# Side-chain chemistry at a minibinder interface with a Populus DUF4371 protein

## The site

A binder for this site had to cover aromatic and aliphatic side chains while also accommodating the amides and charged groups among them. Burying nonpolar surface is generally favorable, but a polar group that loses its water needs a new partner. The target was a DUF4371 domain-containing protein from Populus, and the sequence used may represent a single domain.

Target sequence: MEDQMFQILRLSYDCLDDSGQQCFVYCALFDERHKIVKGVLIESFIKEGIIKEMSRQATLDNGHSILDRLENVCLLERIDGGSVVKMHDLLRDMVIQILDEYSLVTSIFINTIMHNFLNRLS

The starting design was a 75-residue minibinder with three helices: HNLFEELSPEEKKEFMKNEKKAAELINKIEKLGDPEKDFELDVAKFKFFVALKKAKPSELNSIMKDFVERLEAIL

Folding the sequences together gives this model.
């Protein structure tokens, strides 16, 4: 059951463009109990270069569009009338798997660097 | 597939030197026990991951140097 669900959700993640994938993984940095105000999240996306800065309104619209996409494919959960999102615990396990795969591709020493990161997420 | 294995011997040596530096910096940051710096460390690792995901072999050393610089700024 969990393996089939992971494969379906992983396909949704793989079909995201680069910005969507980065936004999804970024959300995993927050504690599972943490509800994230969308405005705060979009400002973080701008700060970290995850979304391209344009006019202020176009940048905000792009950020909301990405979050809407993540909600529509069930990678994020809408709460409190849509102003707040959170990531399900199951999806945090998927993020750990994604990060572990890329750590293995690059080098064995990168696995050491990323190990504490992976532990904090679980 | 394994981008590190595509590096020249000189490039591999440079990468490993900076990787060792990064590991030392991470250890120092973690020993501070400061939750704000722990989150900054998580963000730095995230940016490093994102850069590696898209990297060509020719970019690996630049990406590692940027990571080291970001870690130094956390201290």
């Amino acid at each position: 059951m969990e393996d089939q669900m992971f494969q379906i959700l992983r396909l949704s993640y793989d079909c995201l463009d680069d910005s969507g994938q980065q936004c999804f993984v970024y959300c995993a940095l927050f504690d599972e109990r943490h509800k994230i105000v969308k405005g705060v999240l979009i400002e973080s996306f701008i700060k970290e270069g995850i979304i391209k800065e344009m006019s202020r309104q176009a940048t905000l619209d792009n950020g909301h569009s990405i979050l809407d996409r993540l909600e529509n494919v069930c990678l994020l959960e809408r709460i409190d009338g849509g102003s707040v999102v959170k990531m399900h615990d199951l999806l945090r396990d998927m993020v750990i798997q994604i990060l572990d795969e890329y750590s293995l591709v690059t080098s064995i020493f990168i696995n050491t660097i990323m190990h504490n990161f992976l532990n904090r997420l679980s | 597939h394994n981008l590190f294995e595509e590096l020249s011997p000189e490039e591999k040596k440079e990468f490993m030197k900076n990787e060792k530096k990064a590991a030392e910096l991470i250890n120092k940051i973690e020993k501070l026990g400061d939750p704000e710096k722990d989150f900054e460390l998580d963000v730095a690792k995230f940016k490093f991951f994102v850069a590696l995901k898209k990297a060509k072999p020719s970019e690996l050393n630049s990406i590692m140097k940027d990571f080291v610089e970001r870690l130094e700024a956390i201290l």

Binder helix 2 ran along target residues Q22, V25, Y26 and L29 and also reached L99, Y102 and F117, while helix 1 lay against target F109 and I113. In each round, a script mutated the best design so far, called the template. All structures were predicted, and each outcome came from a score computed for the modelled interface, not from a measurement.

## Helix 2 and the N-terminal flank

Round 1 combined H1→L with F46→S and was predicted to be deleterious. In the template, binder H1 only grazed target V105, whereas F46 on helix 2 sat among target Q22, V25, Y26, L29 and I50. The mutant could not be placed on the target with confidence. Exchanging a well-packed ring for a small hydroxyl side chain was the likelier cause, although the two mutations were not separated.

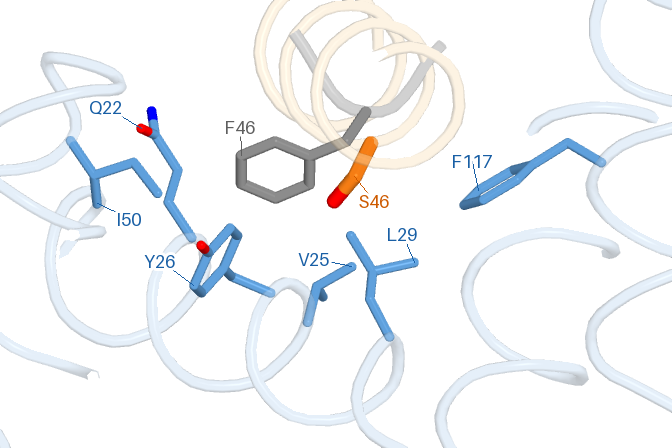
Binder F46→S, with the old side chain in gray, the new one in orange, and target Q22, V25, Y26, L29, I50 and F117 in blue. Throughout, dashed lines are the polar contacts of just the one model drawn; some don't hold up in repeat predictions, and the text doesn't count them.

In round 2, E19→R with E30→R was inferior by the score. On binder helix 1, E19 had hydrogen-bonded to the backbone of target F109 and rested against F109 and I113, while E30 had hydrogen-bonded to target N116. No reliable binding mode emerged. Arginine's guanidinium donates hydrogen bonds where a carboxylate accepts them, so either charge reversal could have been responsible.

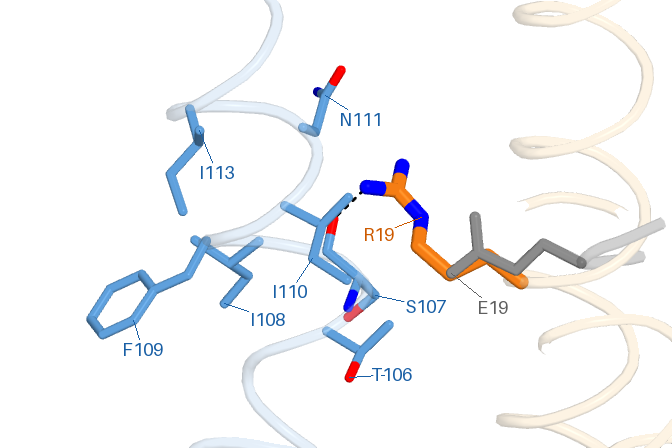
Binder E19→R beside target T106 to N111 and I113.

L3→W, in round 3, was predicted to be neutral and was not kept. In the binder's N-terminal loop, leucine had brushed target V105, and tryptophan settled against both V105 and T106. Other contacts were traded: binder K47 gained a hydrogen bond to target Q22, for example, while binder K53 lost one to target Q21. The gains and losses may have cancelled.

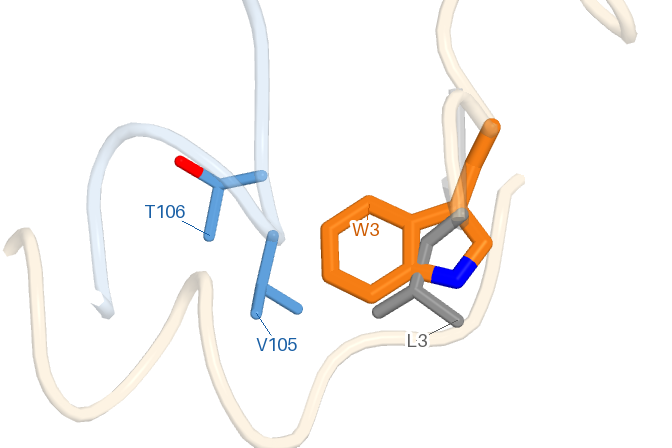
Binder L3→W with target V105 and T106.

The score ranked K47→L, the mutation of round 4, as inferior. Binder K47 on helix 2 had lain against target E48 and hydrogen-bonded to its backbone. The leucine variant's position on the target was uncertain, plausibly because its side chain offered neither a donor for that bond nor a positive charge near the acidic residue.

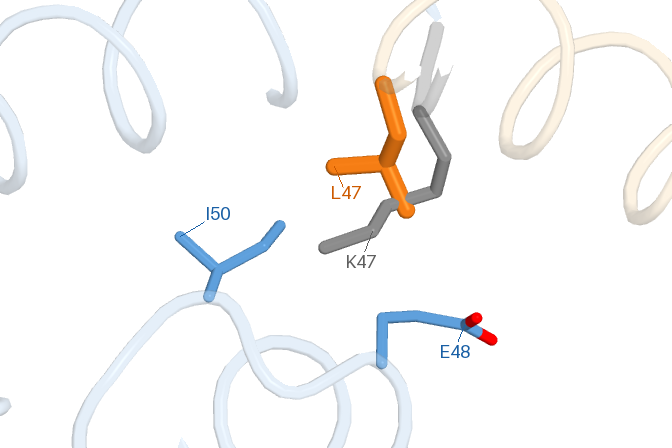
Binder K47→L near target E48 and I50.

Round 5 introduced F39→M, which was predicted to be deleterious. Near the start of binder helix 2, F39 had covered target L29 and F30, and with methionine no dependable complex was obtained. A flexible thioether chain, though nonpolar, may have matched this patch less well than a rigid, flat ring.

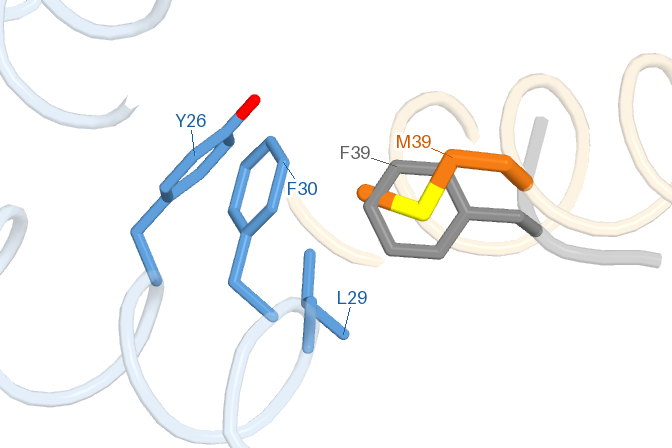
Binder F39→M with target Y26, L29 and F30.

The pairing of E19→Q and F49→R in round 6 was inferior by the score. Binder E19 had bonded to the backbone of target F109, and binder F49 had nestled against target L99 and Y102. The mutant had no well-defined placement. Putting a charge against that largely nonpolar pair was probably costly, but this round alone could not exclude an effect of the glutamine.

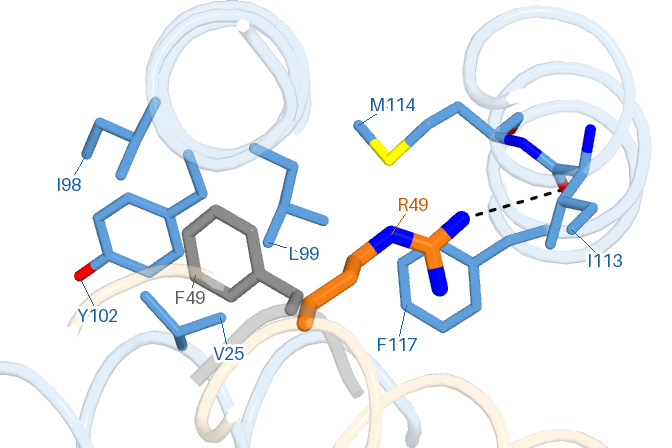
Binder F49→R amid target residues including V25, I98, L99 and Y102.

In round 7, F39→L was predicted to be deleterious. The mutation removed the binder ring that met target L29 and F30, and the resulting complex was too uncertain to interpret. Since neither leucine nor methionine had replaced phenylalanine successfully, hydrophobicity alone appeared insufficient here. The starting design remained the template.

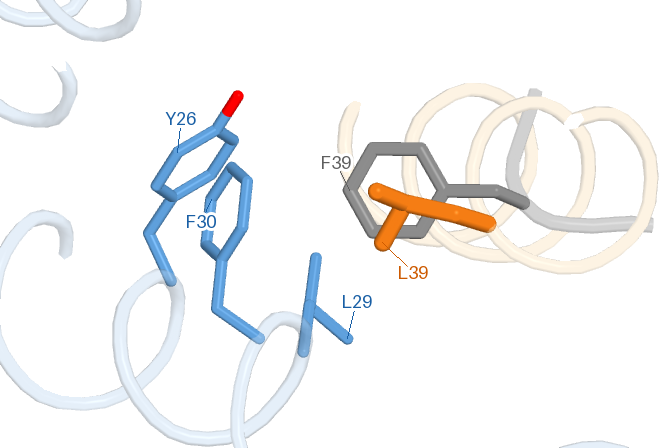
Binder F39→L beside target Y26, L29 and F30.

## The edge at target F117 and R120

Round 8 tested D42→A, which was predicted to be neutral. Binder D42 on helix 2 had contacted target F117 and R120 and formed a salt bridge with the latter. Alanine made only glancing contact with target L29 and F117. The salt bridge therefore seemed to add little overall, as can happen when an ion pair barely repays the cost of shedding water. The template was unchanged.

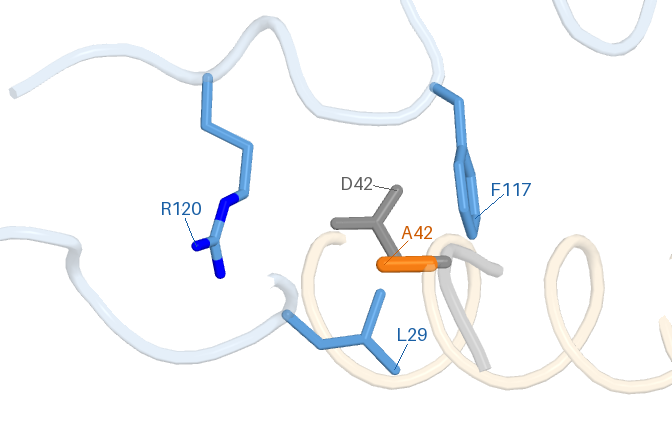
Binder D42→A with target L29, F117 and R120.

D42→E, in round 9, was superior by the score and entered the template. Glutamate stayed against target F117 and R120, but a hydrogen bond to the backbone of target L118 took the place of the salt bridge. Because the charge was the same, the gain probably came from the reach of the extra methylene group.

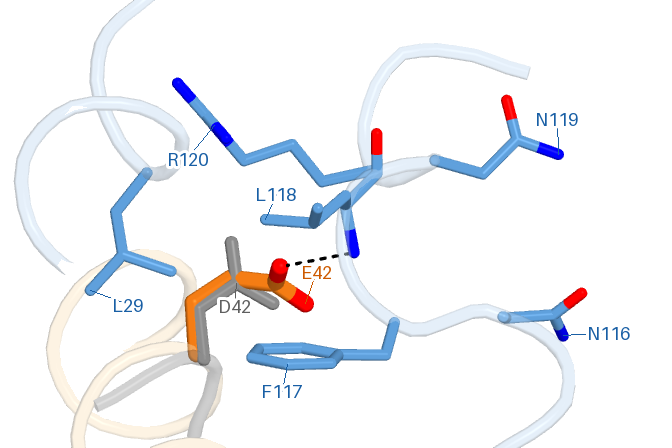
Binder D42→E beside target L29 and N116 to R120.

## The central surface and its borders

In round 10, F46→L was predicted to be deleterious. The ring of binder F46 had been surrounded by target Q22, V25, Y26, L29, I50 and F117, and the leucine variant yielded no trustworthy arrangement. A smaller, branched side chain presumably could not span that surface.

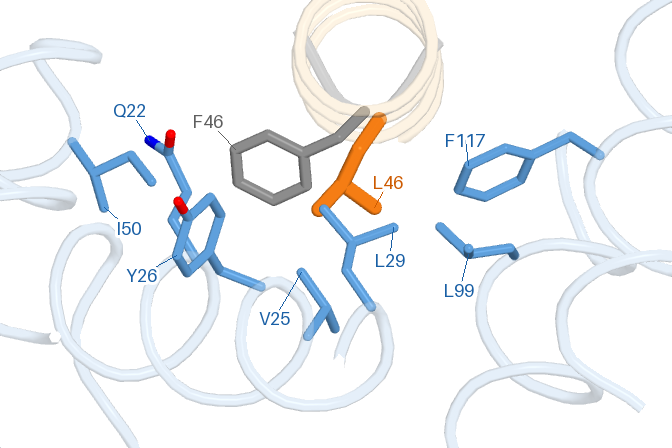
Binder F46→L among target Q22, V25, Y26, L29, I50, L99 and F117.

Round 11 made the single mutation E19→K, and the design was inferior by the score. In this template, binder E19 lay against target F109 and I113 and hydrogen-bonded to the backbone of I110. With lysine, the binding mode was unresolved. Its ammonium group cannot accept a hydrogen bond, and the result, like that of round 2, suggested that a cation suited this position poorly.

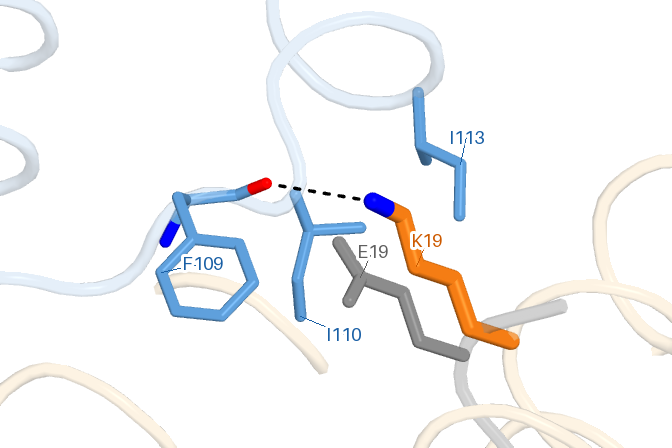
Binder E19→K with target F109, I110 and I113.

F49→W was predicted to be beneficial in round 12 and was carried forward. The indole preserved the binder's contacts with target L99 and Y102 and extended to V25, apparently filling nonpolar space that phenylalanine had left open. Elsewhere, binder K53 gained a salt bridge to target D18. The design improved even though binder E19 and L52 lost their packing against target I113 and I110, respectively, and binder E42 lost its bond to target L118.

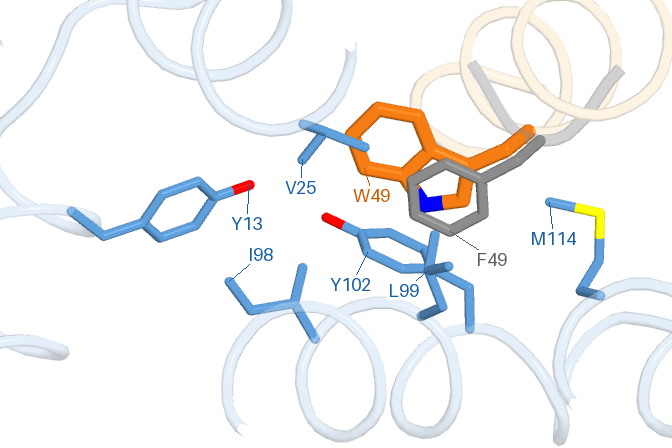
Binder F49→W amid target residues including V25, I98, L99 and Y102.

In round 13, F46→H was far inferior by the score. Binder F46 had been seated against target Q22, V25, Y26 and I50, and no credible complex was predicted with histidine. A smaller, more polar ring was evidently no substitute, which suggested that this position needed size and hydrophobicity together.

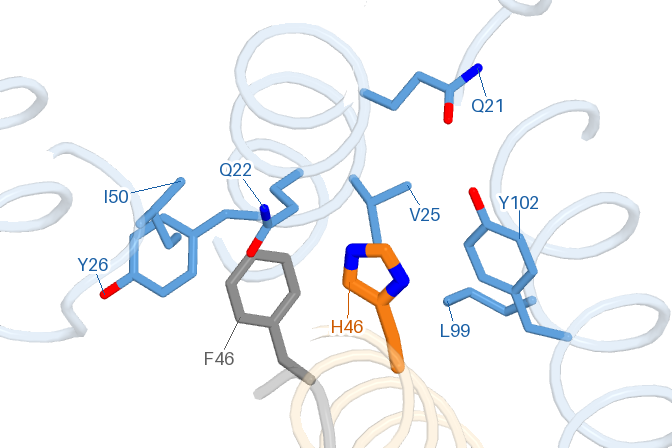
Binder F46→H with target residues including Q22, V25, Y26 and I50.

Round 14 joined I26→V to F39→V and was predicted to be strongly deleterious. Binder I26 had leaned on target I113, and binder F39 on target L29 and F30, but neither valine held a persistent contact. The binder shifted, bringing its helix 1 residues F15, M16 and E19 against target I110, F109 and I113, respectively. Shortening both side chains may have loosened that end of the interface, although the share of each was unknown.

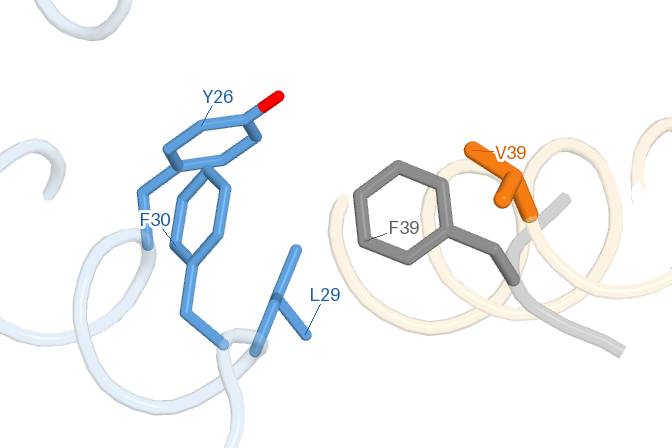
Binder F39→V beside target Y26, L29 and F30.

## Along the target's C-terminal segment

E42→R together with K45→V, in round 15, was superior by the score, and both mutations joined the template. Binder E42 had rested on target F117 and R120. Arginine kept the F117 contact and reached target L29, lying against it and hydrogen-bonding to its backbone. Binder K45 had bonded to the backbone of target I113 and touched M114 and F117, whereas valine retained only M114. The gain could have reflected the new backbone bond, the removal of a lysine charge from nonpolar surroundings, or both.

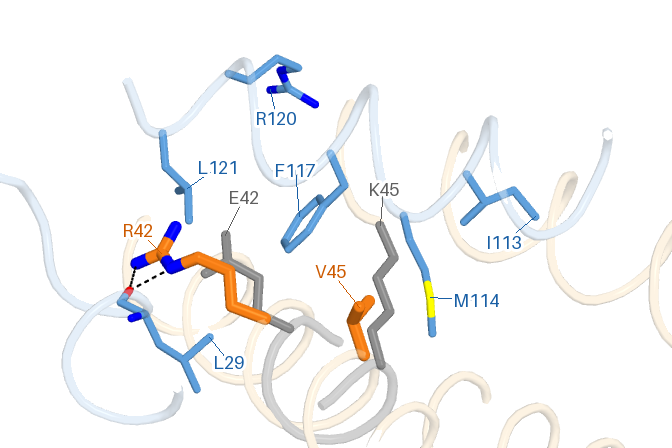
Binder E42→R and K45→V with target L29, I113, M114, F117, R120 and L121.

Round 16 brought E30→I, which was level with the template by the score and was not retained. By this stage binder E30 had no lasting contact with the target, and isoleucine only skimmed target N116. Binder H1 gained contact with target Y102, while binder E19 lost a hydrogen bond to target S107. Binder position 30 appeared to be peripheral.

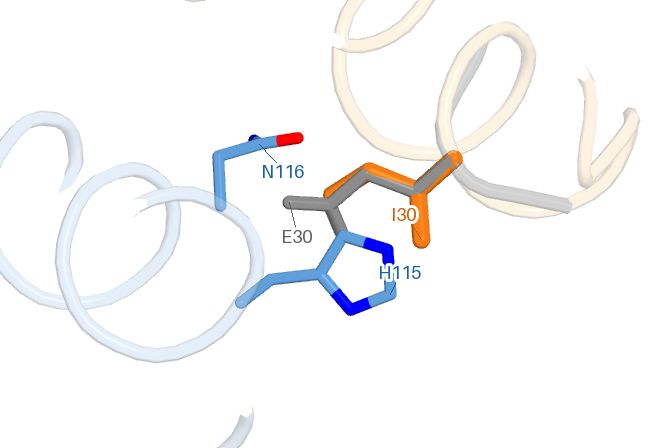
Binder E30→I near target H115 and N116, with the old binder superimposed on the new pose.

In round 17, E30→I with D38→S was predicted to be neutral, and the template stood. Neither original binder residue had engaged the target consistently. Isoleucine now packed against target N116, which the serine on helix 2 touched lightly. The changes at binder H1 and E19 recurred, and binder V45 met target I113. Nonpolar contact with a polar amide such as target N116 may simply have been worth little.

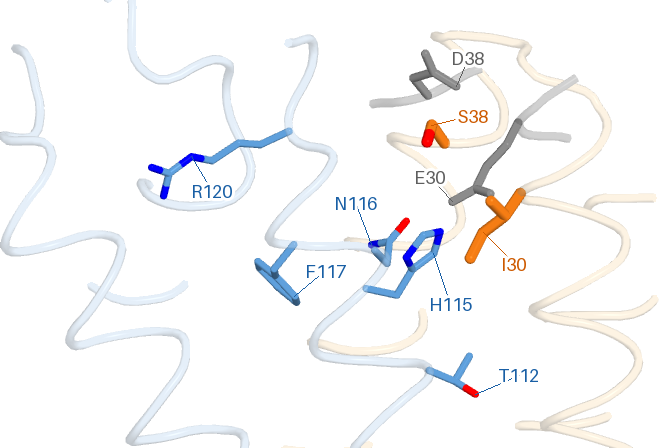
Binder E30→I and D38→S with target T112, H115, N116, F117 and R120.

The combination of E19→Q and L41→F in round 18 was predicted to be neutral and was not adopted. Binder E19 had hydrogen-bonded to target S107 and contacted F109 and I110, of which glutamine kept only F109. On binder helix 2, phenylalanine reached target N116 where L41 had made no stable contact. The salt bridge from binder R70 to target E48 disappeared. Unless the two mutations offset each other, glutamine was tolerated, which pointed to F49→R as the main liability in round 6, albeit on a different template.

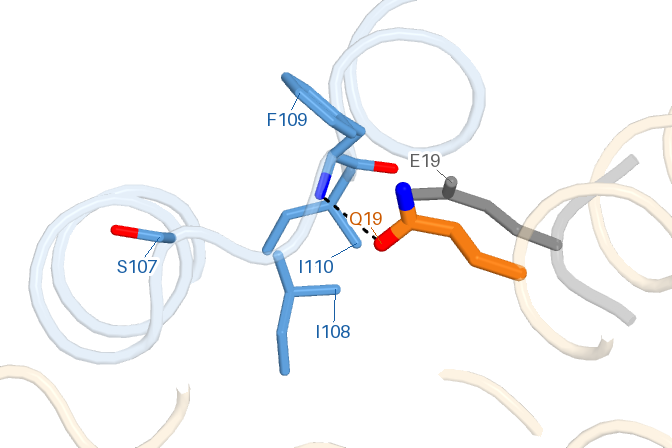
Binder E19→Q beside target S107, I108, F109 and I110.

In round 19, F48→R was predicted to be beneficial and gave the new template. Binder F48 on helix 2 had lain against target I110, whereas arginine hydrogen-bonded to T106 in a target loop. Binder V45 took up contact with target I110, and binder H1 met target Y102. The design thus seemed to gain a polar interaction while keeping the isoleucine covered.

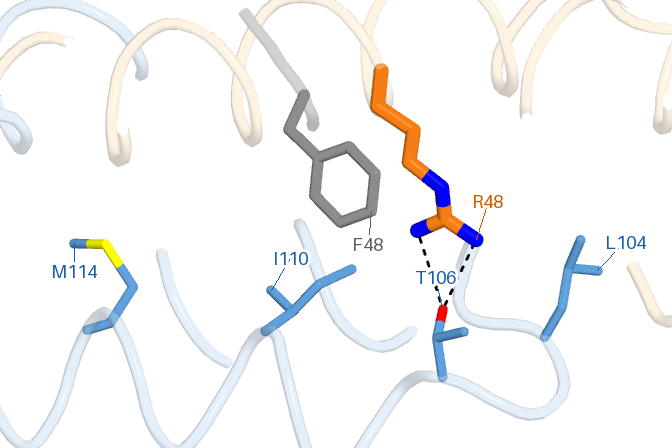
Binder F48→R with target L104, T106, I110 and M114.

## The whole interface

The best design came from round 19. It differed from the start by D42→R (by way of glutamate), K45→V, F48→R and F49→W, all on helix 2. It was far superior to the starting design by the score, and its interface was predicted with confidence.

Final sequence: HNLFEELSPEEKKEFMKNEKKAAELINKIEKLGDPEKDFELRVAVFKRWVALKKAKPSELNSIMKDFVERLEAIL

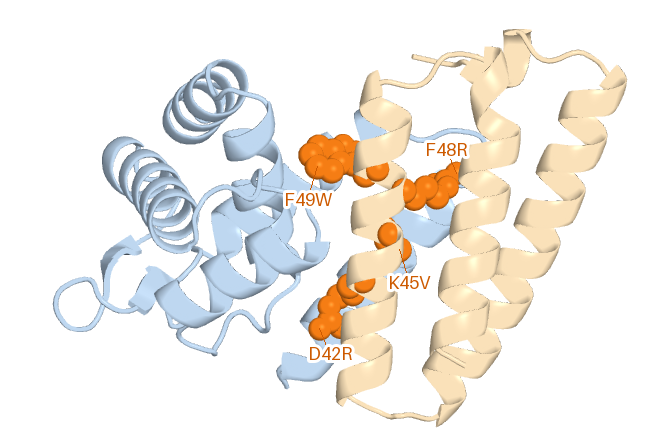
The final complex, with the target in pale blue, the binder in pale orange and the side chains that differ from the start as orange spheres.

The predictions favored a row of large aromatic side chains on binder helix 2. Phenylalanine was preferred at position 39, against target L29 and F30, and at position 46, against target Q22, V25, Y26, L29 and I50. Tryptophan was preferred at position 49, where it finally contacted target Q22, V25, I98, L99 and Y102.

Around these rings, the models favored long polar side chains able to reach hydrogen-bond partners: binder R42 to the backbone of target L29, binder K47 to the backbone of target E48, and binder R48 to target T106. At binder position 42, reach seemed to matter more than charge, although arginine lay close to the like-charged target R120 and was tested only alongside the small, nonpolar V45. Binder position 19 suited glutamate and possibly glutamine. Salt bridges from binder K53 and K54 to target D18, and from binder R70 to target E48, were present but never tested directly.

The predictions argued against smaller or polar replacements for binder F39 and F46, leucine at 47, a positive charge at 19 and probably one at 49. Extra hydrophobic bulk at binder positions 3, 30 and 41 brought no evident gain. The favored binder covered the target's nonpolar center with closely fitting rings and met its margins with long, hydrogen-bonding side chains.